Interviewer: How does a small helical protein grip a surface where greasy side chains lie among charged ones? Our target is 2-amino-4-hydroxy-6-hydroxymethyldihydropteridine pyrophosphokinase from Akkermansia.

Target sequence: MKRAGIALGSNLGDKNSLMVQARDHLLQMSLSDDPFLQSSLYATSPQGCPHGADDYLNAVVEFTWPGTVEELLVHCQGIERALGRVRSGIRCEPRTADVDIIYVGDMVVNDSPRLILPHPRAHLRKFVLKPLSDIRPGLILPRQDKTVAELLAELDTDEADPLLVSERW

Starting minibinder, 68 residues: SELKRERRELMMEMRRILVGYIESQGGTDAARDKALDKLVEFMKVRNATNDLDVQEAKIAEIDAELKQ

Folding the sequences together gives this model.
């Protein structure tokens, strides 16, 4: 069993409720003896844009996954579908939740475009690094030689800083 | 605690069956789409009841469907 880091996001609909529901689906898989780590909830804007009504809510969770990586991918995609991500993309979707795998232990996987571990852009984005640093500031992601906290501190980007929305959710 | 563990184990079994199905079909997008629809069906049953027999019956129903 390995520790899985999952990025959660929502930008449409009842965003707070969607974040809670996505978290709860992952929490149901947690083992009583292993901690379920959950970051604060942040509002983030598209790169190069000020904060506004179109902000994402973002968070990161980490827990022990008892199955295979393929089973984790199916689980995450099932949560997205259950929470209203429509299969077509032609119509305006009523709500959306993103449930993305950041890492599974120290695994390196390149099954592009379906699955790449660690997530190929996690180390480049404040909306991942900030919440991840809440729970795992000393983590060194595979293929990196710096901690999450160091990556966040050194990140040179036009992204606005994520805004703390709630420490508990 | 025992119920939570058993419910988690059923969800793991459902995912194992769905991944097995996807692999048996060559990993196609169509197979993955069908598997995800079945996972959502199971999640709805799981959220509607704590009755393990009902959840097990749904898993068996899905498994049989996928093998036909």
């Amino acid at each position: 069993m390995k520790r899985a880091g999952i990025a959660l996001g929502s930008n449409l609909g009842d965003k707070n409720s969607l974040m809670v529901q996505a978290r709860d689906h992952l929490l149901q898989m947690s083992l009583s003896d292993d901690p379920f780590l959950q970051s604060s909830l942040y509002a983030t804007s598209p790169q190069g844009c000020p904060h506004g009504a179109d902000d994402y809510l973002n968070a990161v969770v980490e827990f022990t996954w008892p199955g295979t990586v393929e089973e984790l991918l199916v689980h995450c995609q099932g949560i997205e579908r259950a929470l209203g991500r429509v299969r077509s993309g032609i119509r305006c979707e009523p709500r959306t939740a993103d449930v993305d795998i950041i890492y599974v232990g120290d695994m390196v996987v390149n099954d592009s475009p379906r699955l790449i571990l660690p997530h190929p852009r996690a180390h480049l984005r404040k909306f991942v690094l900030k919440p991840l640093s809440d729970i795992r500031p000393g983590l060194i992601l595979p293929r990196q030689d710096k901690t999450v906290a160091e990556l966040l501190a050194e990140l040179d980007t036009d992204e606005a800083d994520p805004l703390l929305v709630s420490e508990r959710w | 605690s025992e119920l939570k563990r058993e419910r988690r184990e059923l969800m793991m079994e459902m995912r194992r069956i769905l991944v097995g199905y996807i692999e048996s079909q060559g990993g196609t997008d169509a197979a993955r789409d069908k598997a995800l629809d079945k996972l959502v069906e199971f999640m709805k049953v799981r959220n509607a009841t704590n009755d393990l027999d009902v959840q097990e019956a749904k898993i068996a129903e899905i498994d049989a469907e996928l093998k036909q």

Designer: It has to cover nonpolar patches while leaving charges either paired or in water. Here the binder's first two helices face the target. All structures and outcomes come from a predictive model, so real binding may differ. Each trial modifies the best design so far, and only improvements are carried forward.

Interviewer: What does glutamine in place of Asp33 do on the binder's second helix?

Designer: It is predicted to diminish binding sharply. Asp33 holds the target's Arg81 through a salt bridge and a backbone hydrogen bond. With neutral glutamine, no reliable binding arrangement emerges, suggesting that the charge matters.

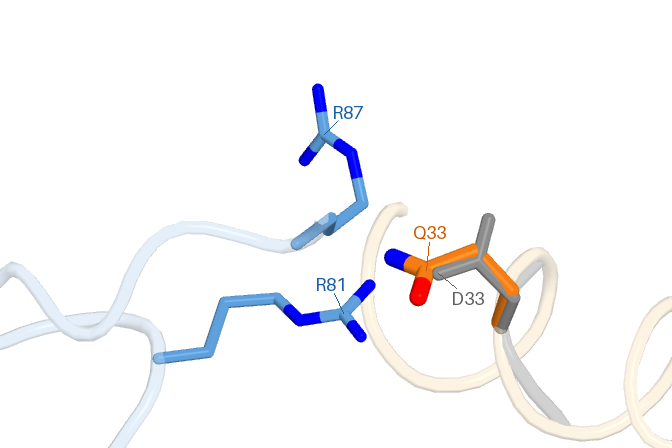
Glutamine in place of Asp33, overlaid on the earlier pose, with the old side chain gray, the new one orange, and target Arg81 and Arg87 blue. Throughout, dashed lines are the polar contacts of just the one model drawn; the description keeps to bonds found in a majority of the models.

Interviewer: And serine in place of Leu36, one turn along?

Designer: That is expected to hurt badly. Leucine rests against the target's Val74, Gln77 and Arg81. Small, polar serine probably cannot cover that patch, and the binder's placement becomes uncertain.

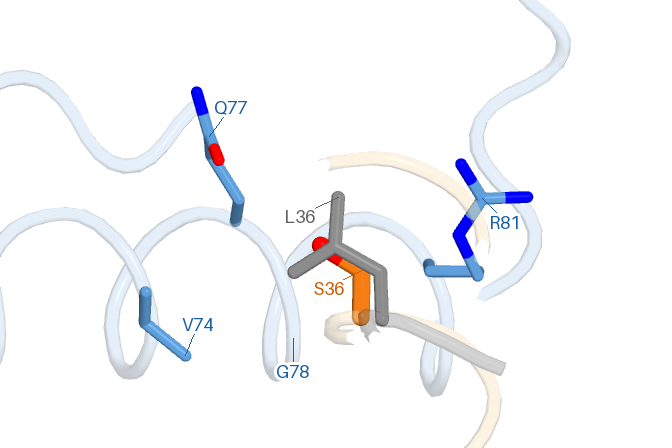
Serine in place of Leu36, with target Val74, Gln77, Gly78 and Arg81.

Interviewer: What about glycine in place of Asp33?

Designer: The variant is predicted to bind far more weakly, with no dependable pose. Glycine offers the target's Arg81 no carboxylate, and its flexibility may also loosen the helix.

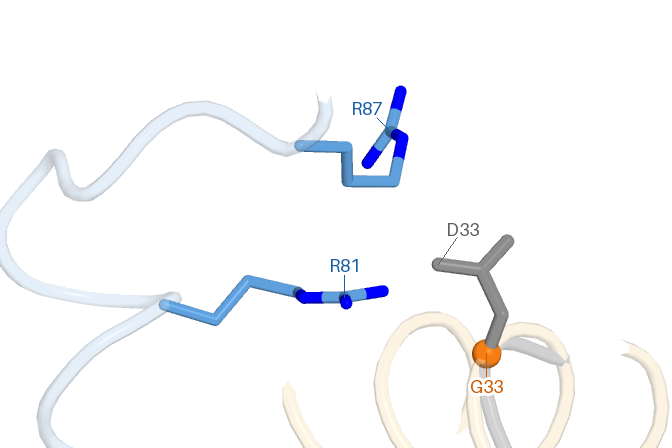
Glycine in place of Asp33, overlaid on the earlier pose beside target Arg81 and Arg87.

Interviewer: How does phenylalanine in place of Met43 fare?

Designer: It is predicted to boost binding and is carried forward. From the second helix, methionine touches the target's His25, Ile79 and Ala82. The ring keeps those and adds His75 and Gly78, plausibly because glycine's lack of a side chain leaves room for a flat group.

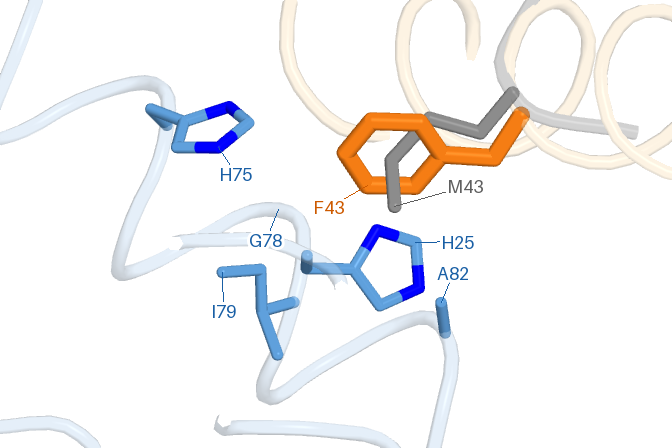
Phenylalanine in place of Met43, among target His25, His75, Gly78, Ile79 and Ala82.

Interviewer: Suppose we put glutamate in place of Asp37?

Designer: Binding is predicted to be weaker. Aspartate forms a salt bridge with the target's Arg81, which glutamate only grazes. The charge is unchanged, so the extra methylene probably misplaces it.

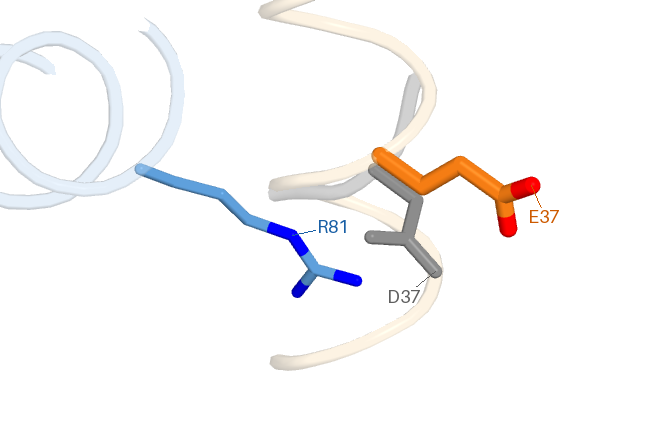
Glutamate in place of Asp37, beside target Arg81.

Interviewer: On the first helix, what about leucine in place of both Arg8 and Met12?

Designer: Together they are predicted to be very damaging. Arg8 lies against the target's Met29 and Leu31, and Met12 against its Met29 and Pro66. Neither leucine keeps a lasting contact. The binder's Arg32 and Phe43 also lose target Arg114 and Ala82, respectively. Neither substitution can be blamed alone.

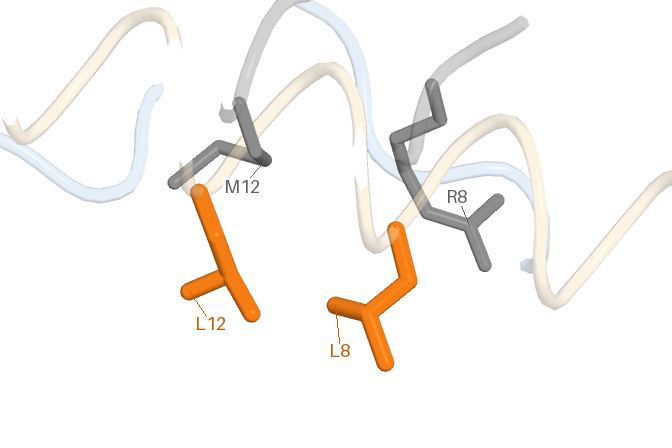
Leucine in place of Arg8 and Met12, with the old binder overlaid on the new pose.

Interviewer: And aspartate in place of Val19, with tryptophan in place of Asp33?

Designer: This pair is expected to hurt greatly, and the binder sits differently. Valine's contacts with target Glu70, Glu71 and Val74 give way to an aspartate bridge to Arg81. Tryptophan, instead of holding that arginine, meets the target's Gln21, His25, Ala82 and Leu83. New contacts need not mean a better interface.

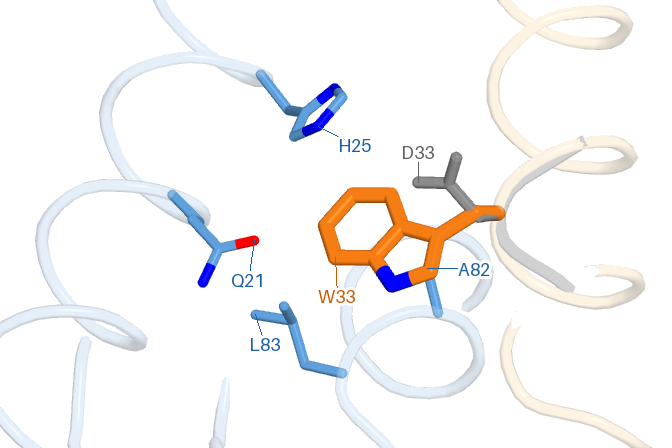
Tryptophan in place of Asp33, with the old binder overlaid on the new pose, near target Gln21, His25, Ala82 and Leu83.

Interviewer: What happens with phenylalanine in place of Arg46, late in the second helix?

Designer: It is predicted to be advantageous, so it joins Phe43. Arginine's hydrogen bond to the target's Gln28 disappears, and the ring only brushes that residue, but the binder's Asn47 now bonds to it. The benefit may therefore be indirect.

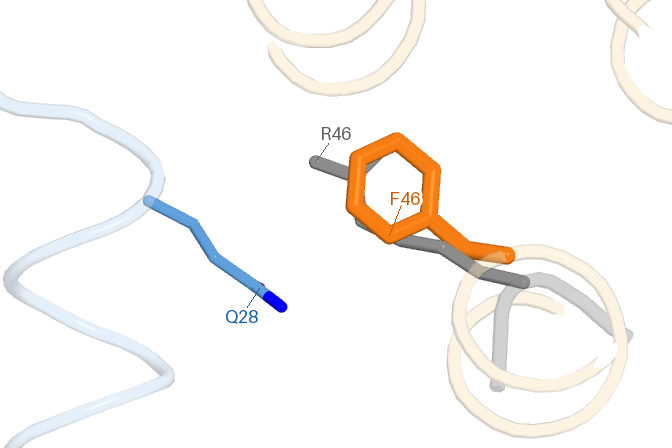
Phenylalanine in place of Arg46, beside target Gln28.

Interviewer: How about glutamate in place of Leu39?

Designer: It is predicted to be tolerated, without gain, so leucine stays. Glutamate keeps the contact with target Val74 and adds Gly78, perhaps through its methylenes. Elsewhere, the binder's Leu18 takes over from Leu36 against Val74, while its Arg15 loses target Met29 and Trp65.

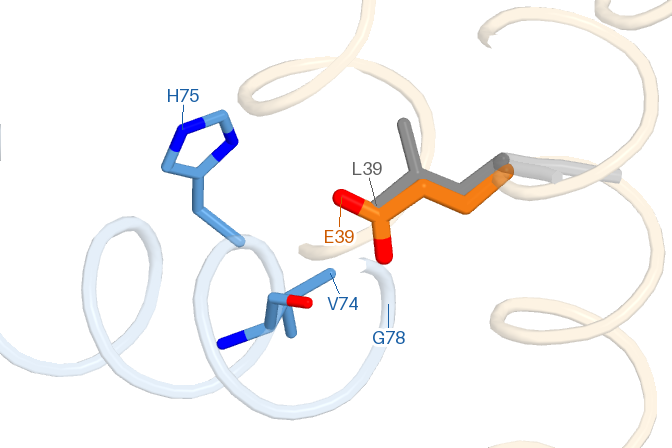
Glutamate in place of Leu39, with target Val74, His75 and Gly78.

Interviewer: What of lysine in place of both Arg8 and Phe43?

Designer: That is predicted to diminish binding severely, leaving no trustworthy pose. Arg8 normally meets target Met29 and Leu31, while Phe43 covers the patch around target Ile79. A charge probably suits that patch poorly, though the trial cannot separate the substitutions.

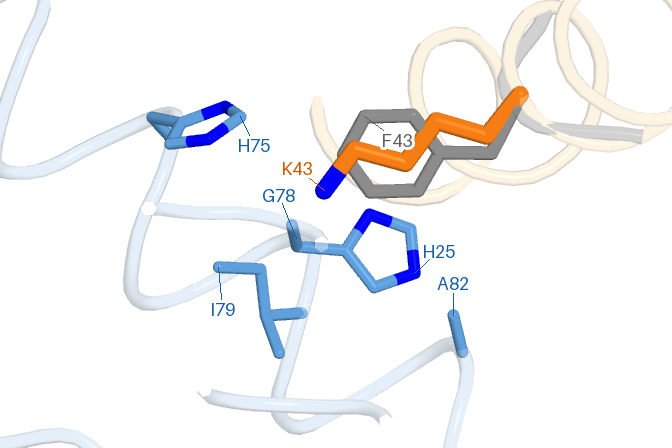
Lysine in place of Phe43, overlaid on the earlier pose among target His25, His75, Gly78, Ile79 and Ala82.

Interviewer: And phenylalanine in place of Met11, on the first helix?

Designer: It is expected to hurt. The ring retains methionine's contact with target Met29 and also reaches His75, so the contacts do not explain the setback.

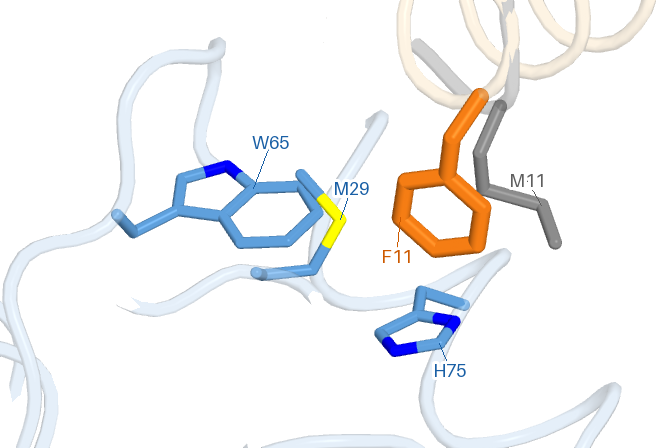
Phenylalanine in place of Met11, near target Met29, Trp65 and His75.

Interviewer: What does tyrosine in place of Phe46 do?

Designer: Predicted binding is essentially unchanged, and phenylalanine stays. Both rings skim the target's Gln28, and tyrosine also skims Met29, so the hydroxyl seems to have little to offer.

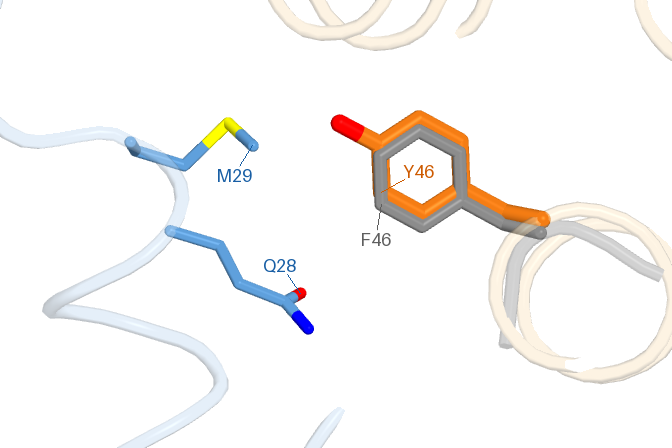
Tyrosine in place of Phe46, beside target Gln28 and Met29.

Interviewer: Take isoleucine in place of Lys34, with methionine in place of Phe43.

Designer: That design is predicted to bind more weakly. Neither residue at position 34 steadily touches the target, while methionine gives up target His75 and Gly78. Given the earlier trial of phenylalanine alone, losing the ring is the likelier cause.

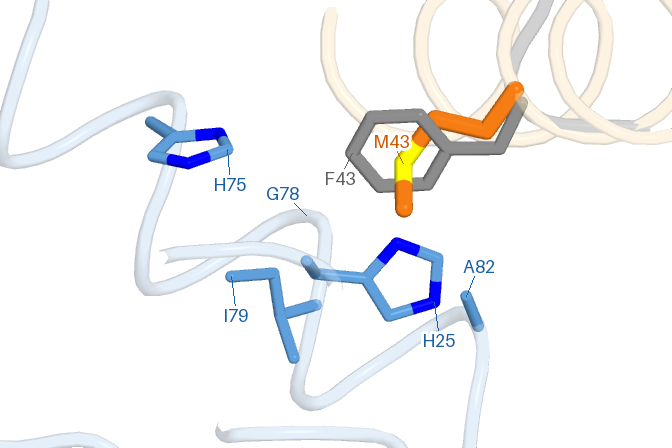
Methionine in place of Phe43, among target His25, His75, Gly78, Ile79 and Ala82.

Interviewer: And glycine in place of Arg8?

Designer: It is predicted to be tolerated, but brings no gain and is dropped. Packing against target Met29 and Leu31 dwindles to a faint touch on Leu31, while the binder's Met11 picks up target His75. The arginine appears dispensable here.

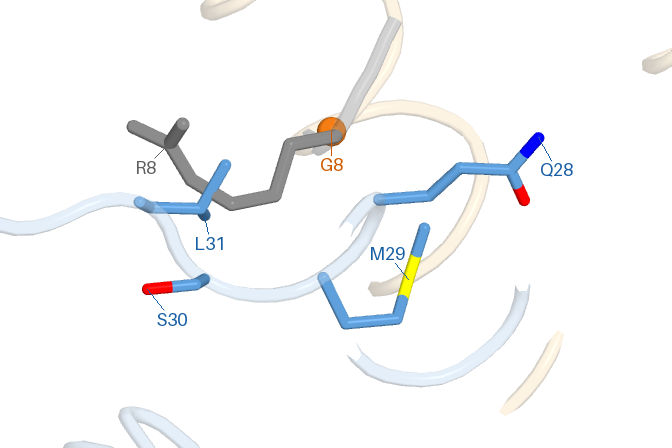
Glycine in place of Arg8, with target Gln28, Met29, Ser30 and Leu31.

Interviewer: How does tyrosine in place of Phe43 compare?

Designer: It is predicted to diminish binding. Tyrosine hydrogen-bonds to the target's His75, at both backbone and side chain, but loses phenylalanine's packing against His75 and Ile79. Those bonds may not repay the cost of taking a hydroxyl out of water.

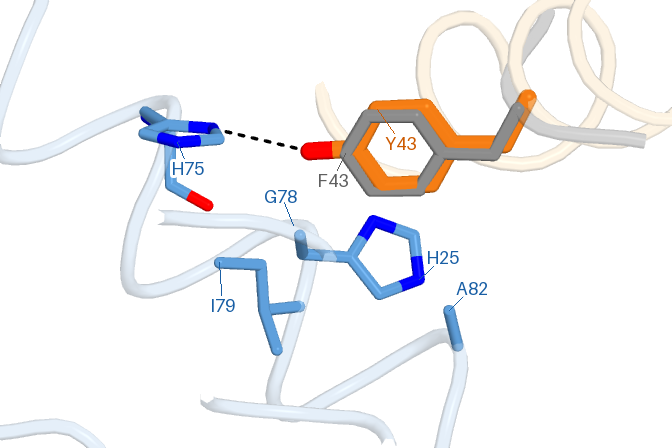
Tyrosine in place of Phe43, among target His25, His75, Gly78, Ile79 and Ala82.

Interviewer: What about tyrosine in place of Met12, plus asparagine in place of Phe43?

Designer: The combination is predicted to be damaging. Tyrosine keeps methionine's contacts with target Met29, Trp65 and Pro66 and adds a hydrogen bond to the Met29 backbone. Asparagine makes no stable contact, and the binder's Asn47 loses target Gln28, among other shifts. The missing ring may outweigh any gain, but neither substitution is isolated.

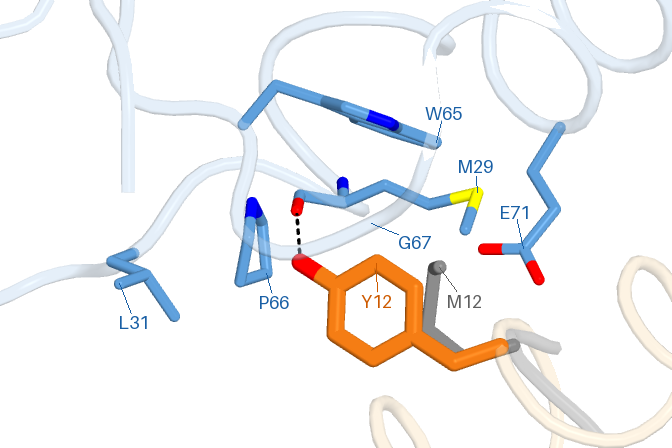
Tyrosine in place of Met12, with target residues including Met29, Trp65 and Pro66.

Interviewer: And tyrosine in place of Asp33?

Designer: It is expected to hurt a great deal, and the binder cannot be placed with confidence. Like the other replacements here, tyrosine lacks the negative charge that pairs with target Arg81.

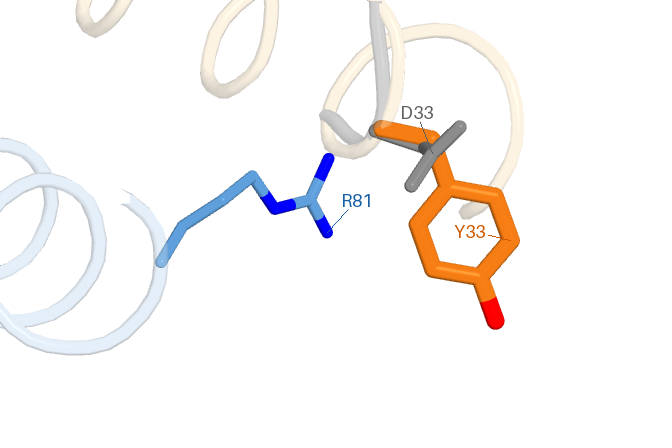
Tyrosine in place of Asp33, overlaid on the earlier pose beside target Arg81.

Interviewer: What comes of leucine in place of Arg15, with lysine in place of Glu56?

Designer: This design is predicted to bind more tightly, and both are kept. On the first helix, leucine retains target Trp65, Glu71 and His75, giving up Met29 and a hydrogen bond to His75. Position 56, on the third helix, has no consistent target contact either way. The binder's Lys4 now engages target Leu27 and Gln28, while its Asn47 releases Gln28. Leucine may suit the aromatic surroundings, but the credit belongs to the pair.

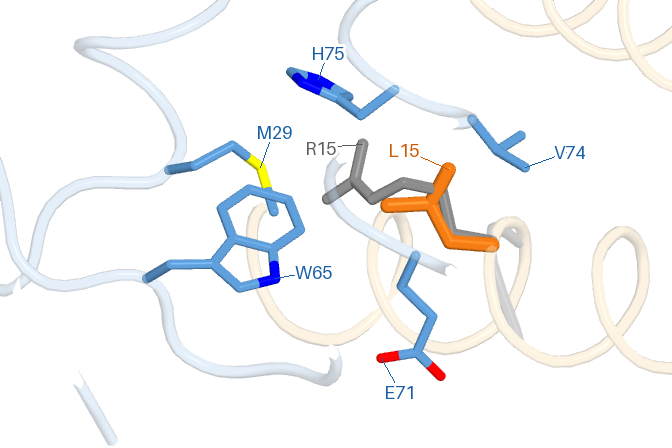
Leucine in place of Arg15, near target Met29, Trp65, Glu71, Val74 and His75.

Interviewer: And lysine in place of Val19?

Designer: It is predicted to bind about equally well, so valine stays. Lysine still lies against target Glu70 and Glu71 but loses Val74, and no salt bridge appears despite the opposite charges.

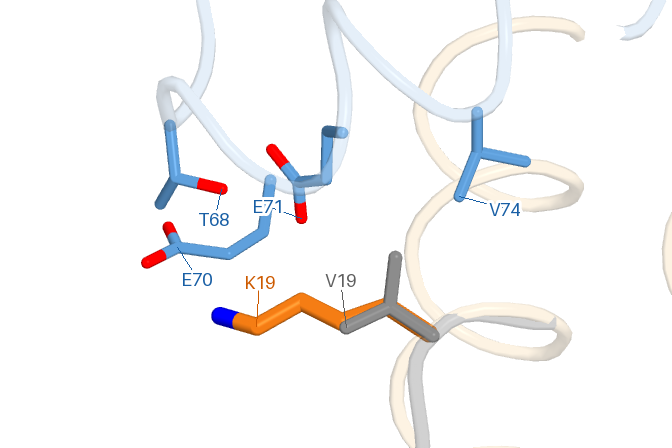
Lysine in place of Val19, near target Thr68, Glu70, Glu71 and Val74.

Interviewer: Which design is best overall?

Designer: The one carrying Leu15, Phe43, Phe46 and Lys56. It is predicted to bind far more tightly than the starting design, with a confidently modelled interface.

Its sequence: SELKRERRELMMEMLRILVGYIESQGGTDAARDKALDKLVEFFKVFNATNDLDVQKAKIAEIDAELKQ

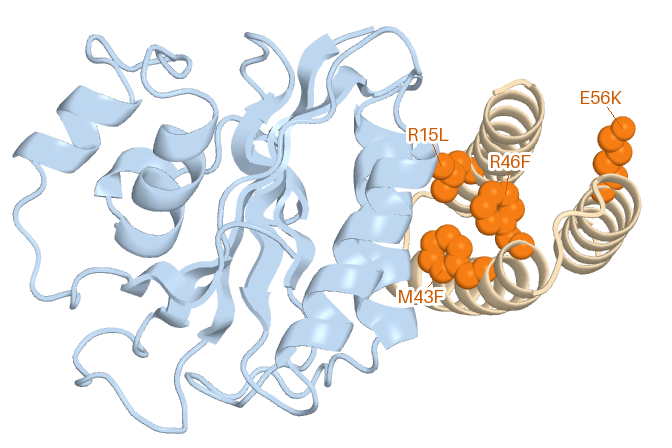
The final complex, with the target pale blue, the binder pale orange, and side chains that differ from the start as orange spheres.

Interviewer: So what does this target want from a binder?

Designer: On the second helix, the predictions favor short acidic side chains, Asp33 and Asp37, paired with target Arg81. They favor nonpolar Leu36 alongside, and phenylalanine at position 43 over target Gly78 and Ile79. At the edge, position 46 takes phenylalanine or tyrosine about equally.

On the first helix, they favor keeping Met11 and Met12 against target Met29, and placing Leu15 near target Trp65, at least together with the binder's Lys56. Binder positions 8, 19 and 39 each tolerate the single substitution tried there.

The things to avoid are removing the charge at position 33, lengthening the acid at 37, a small polar residue at 36, phenylalanine at 11, and polar groups at 43, even ones that add hydrogen bonds.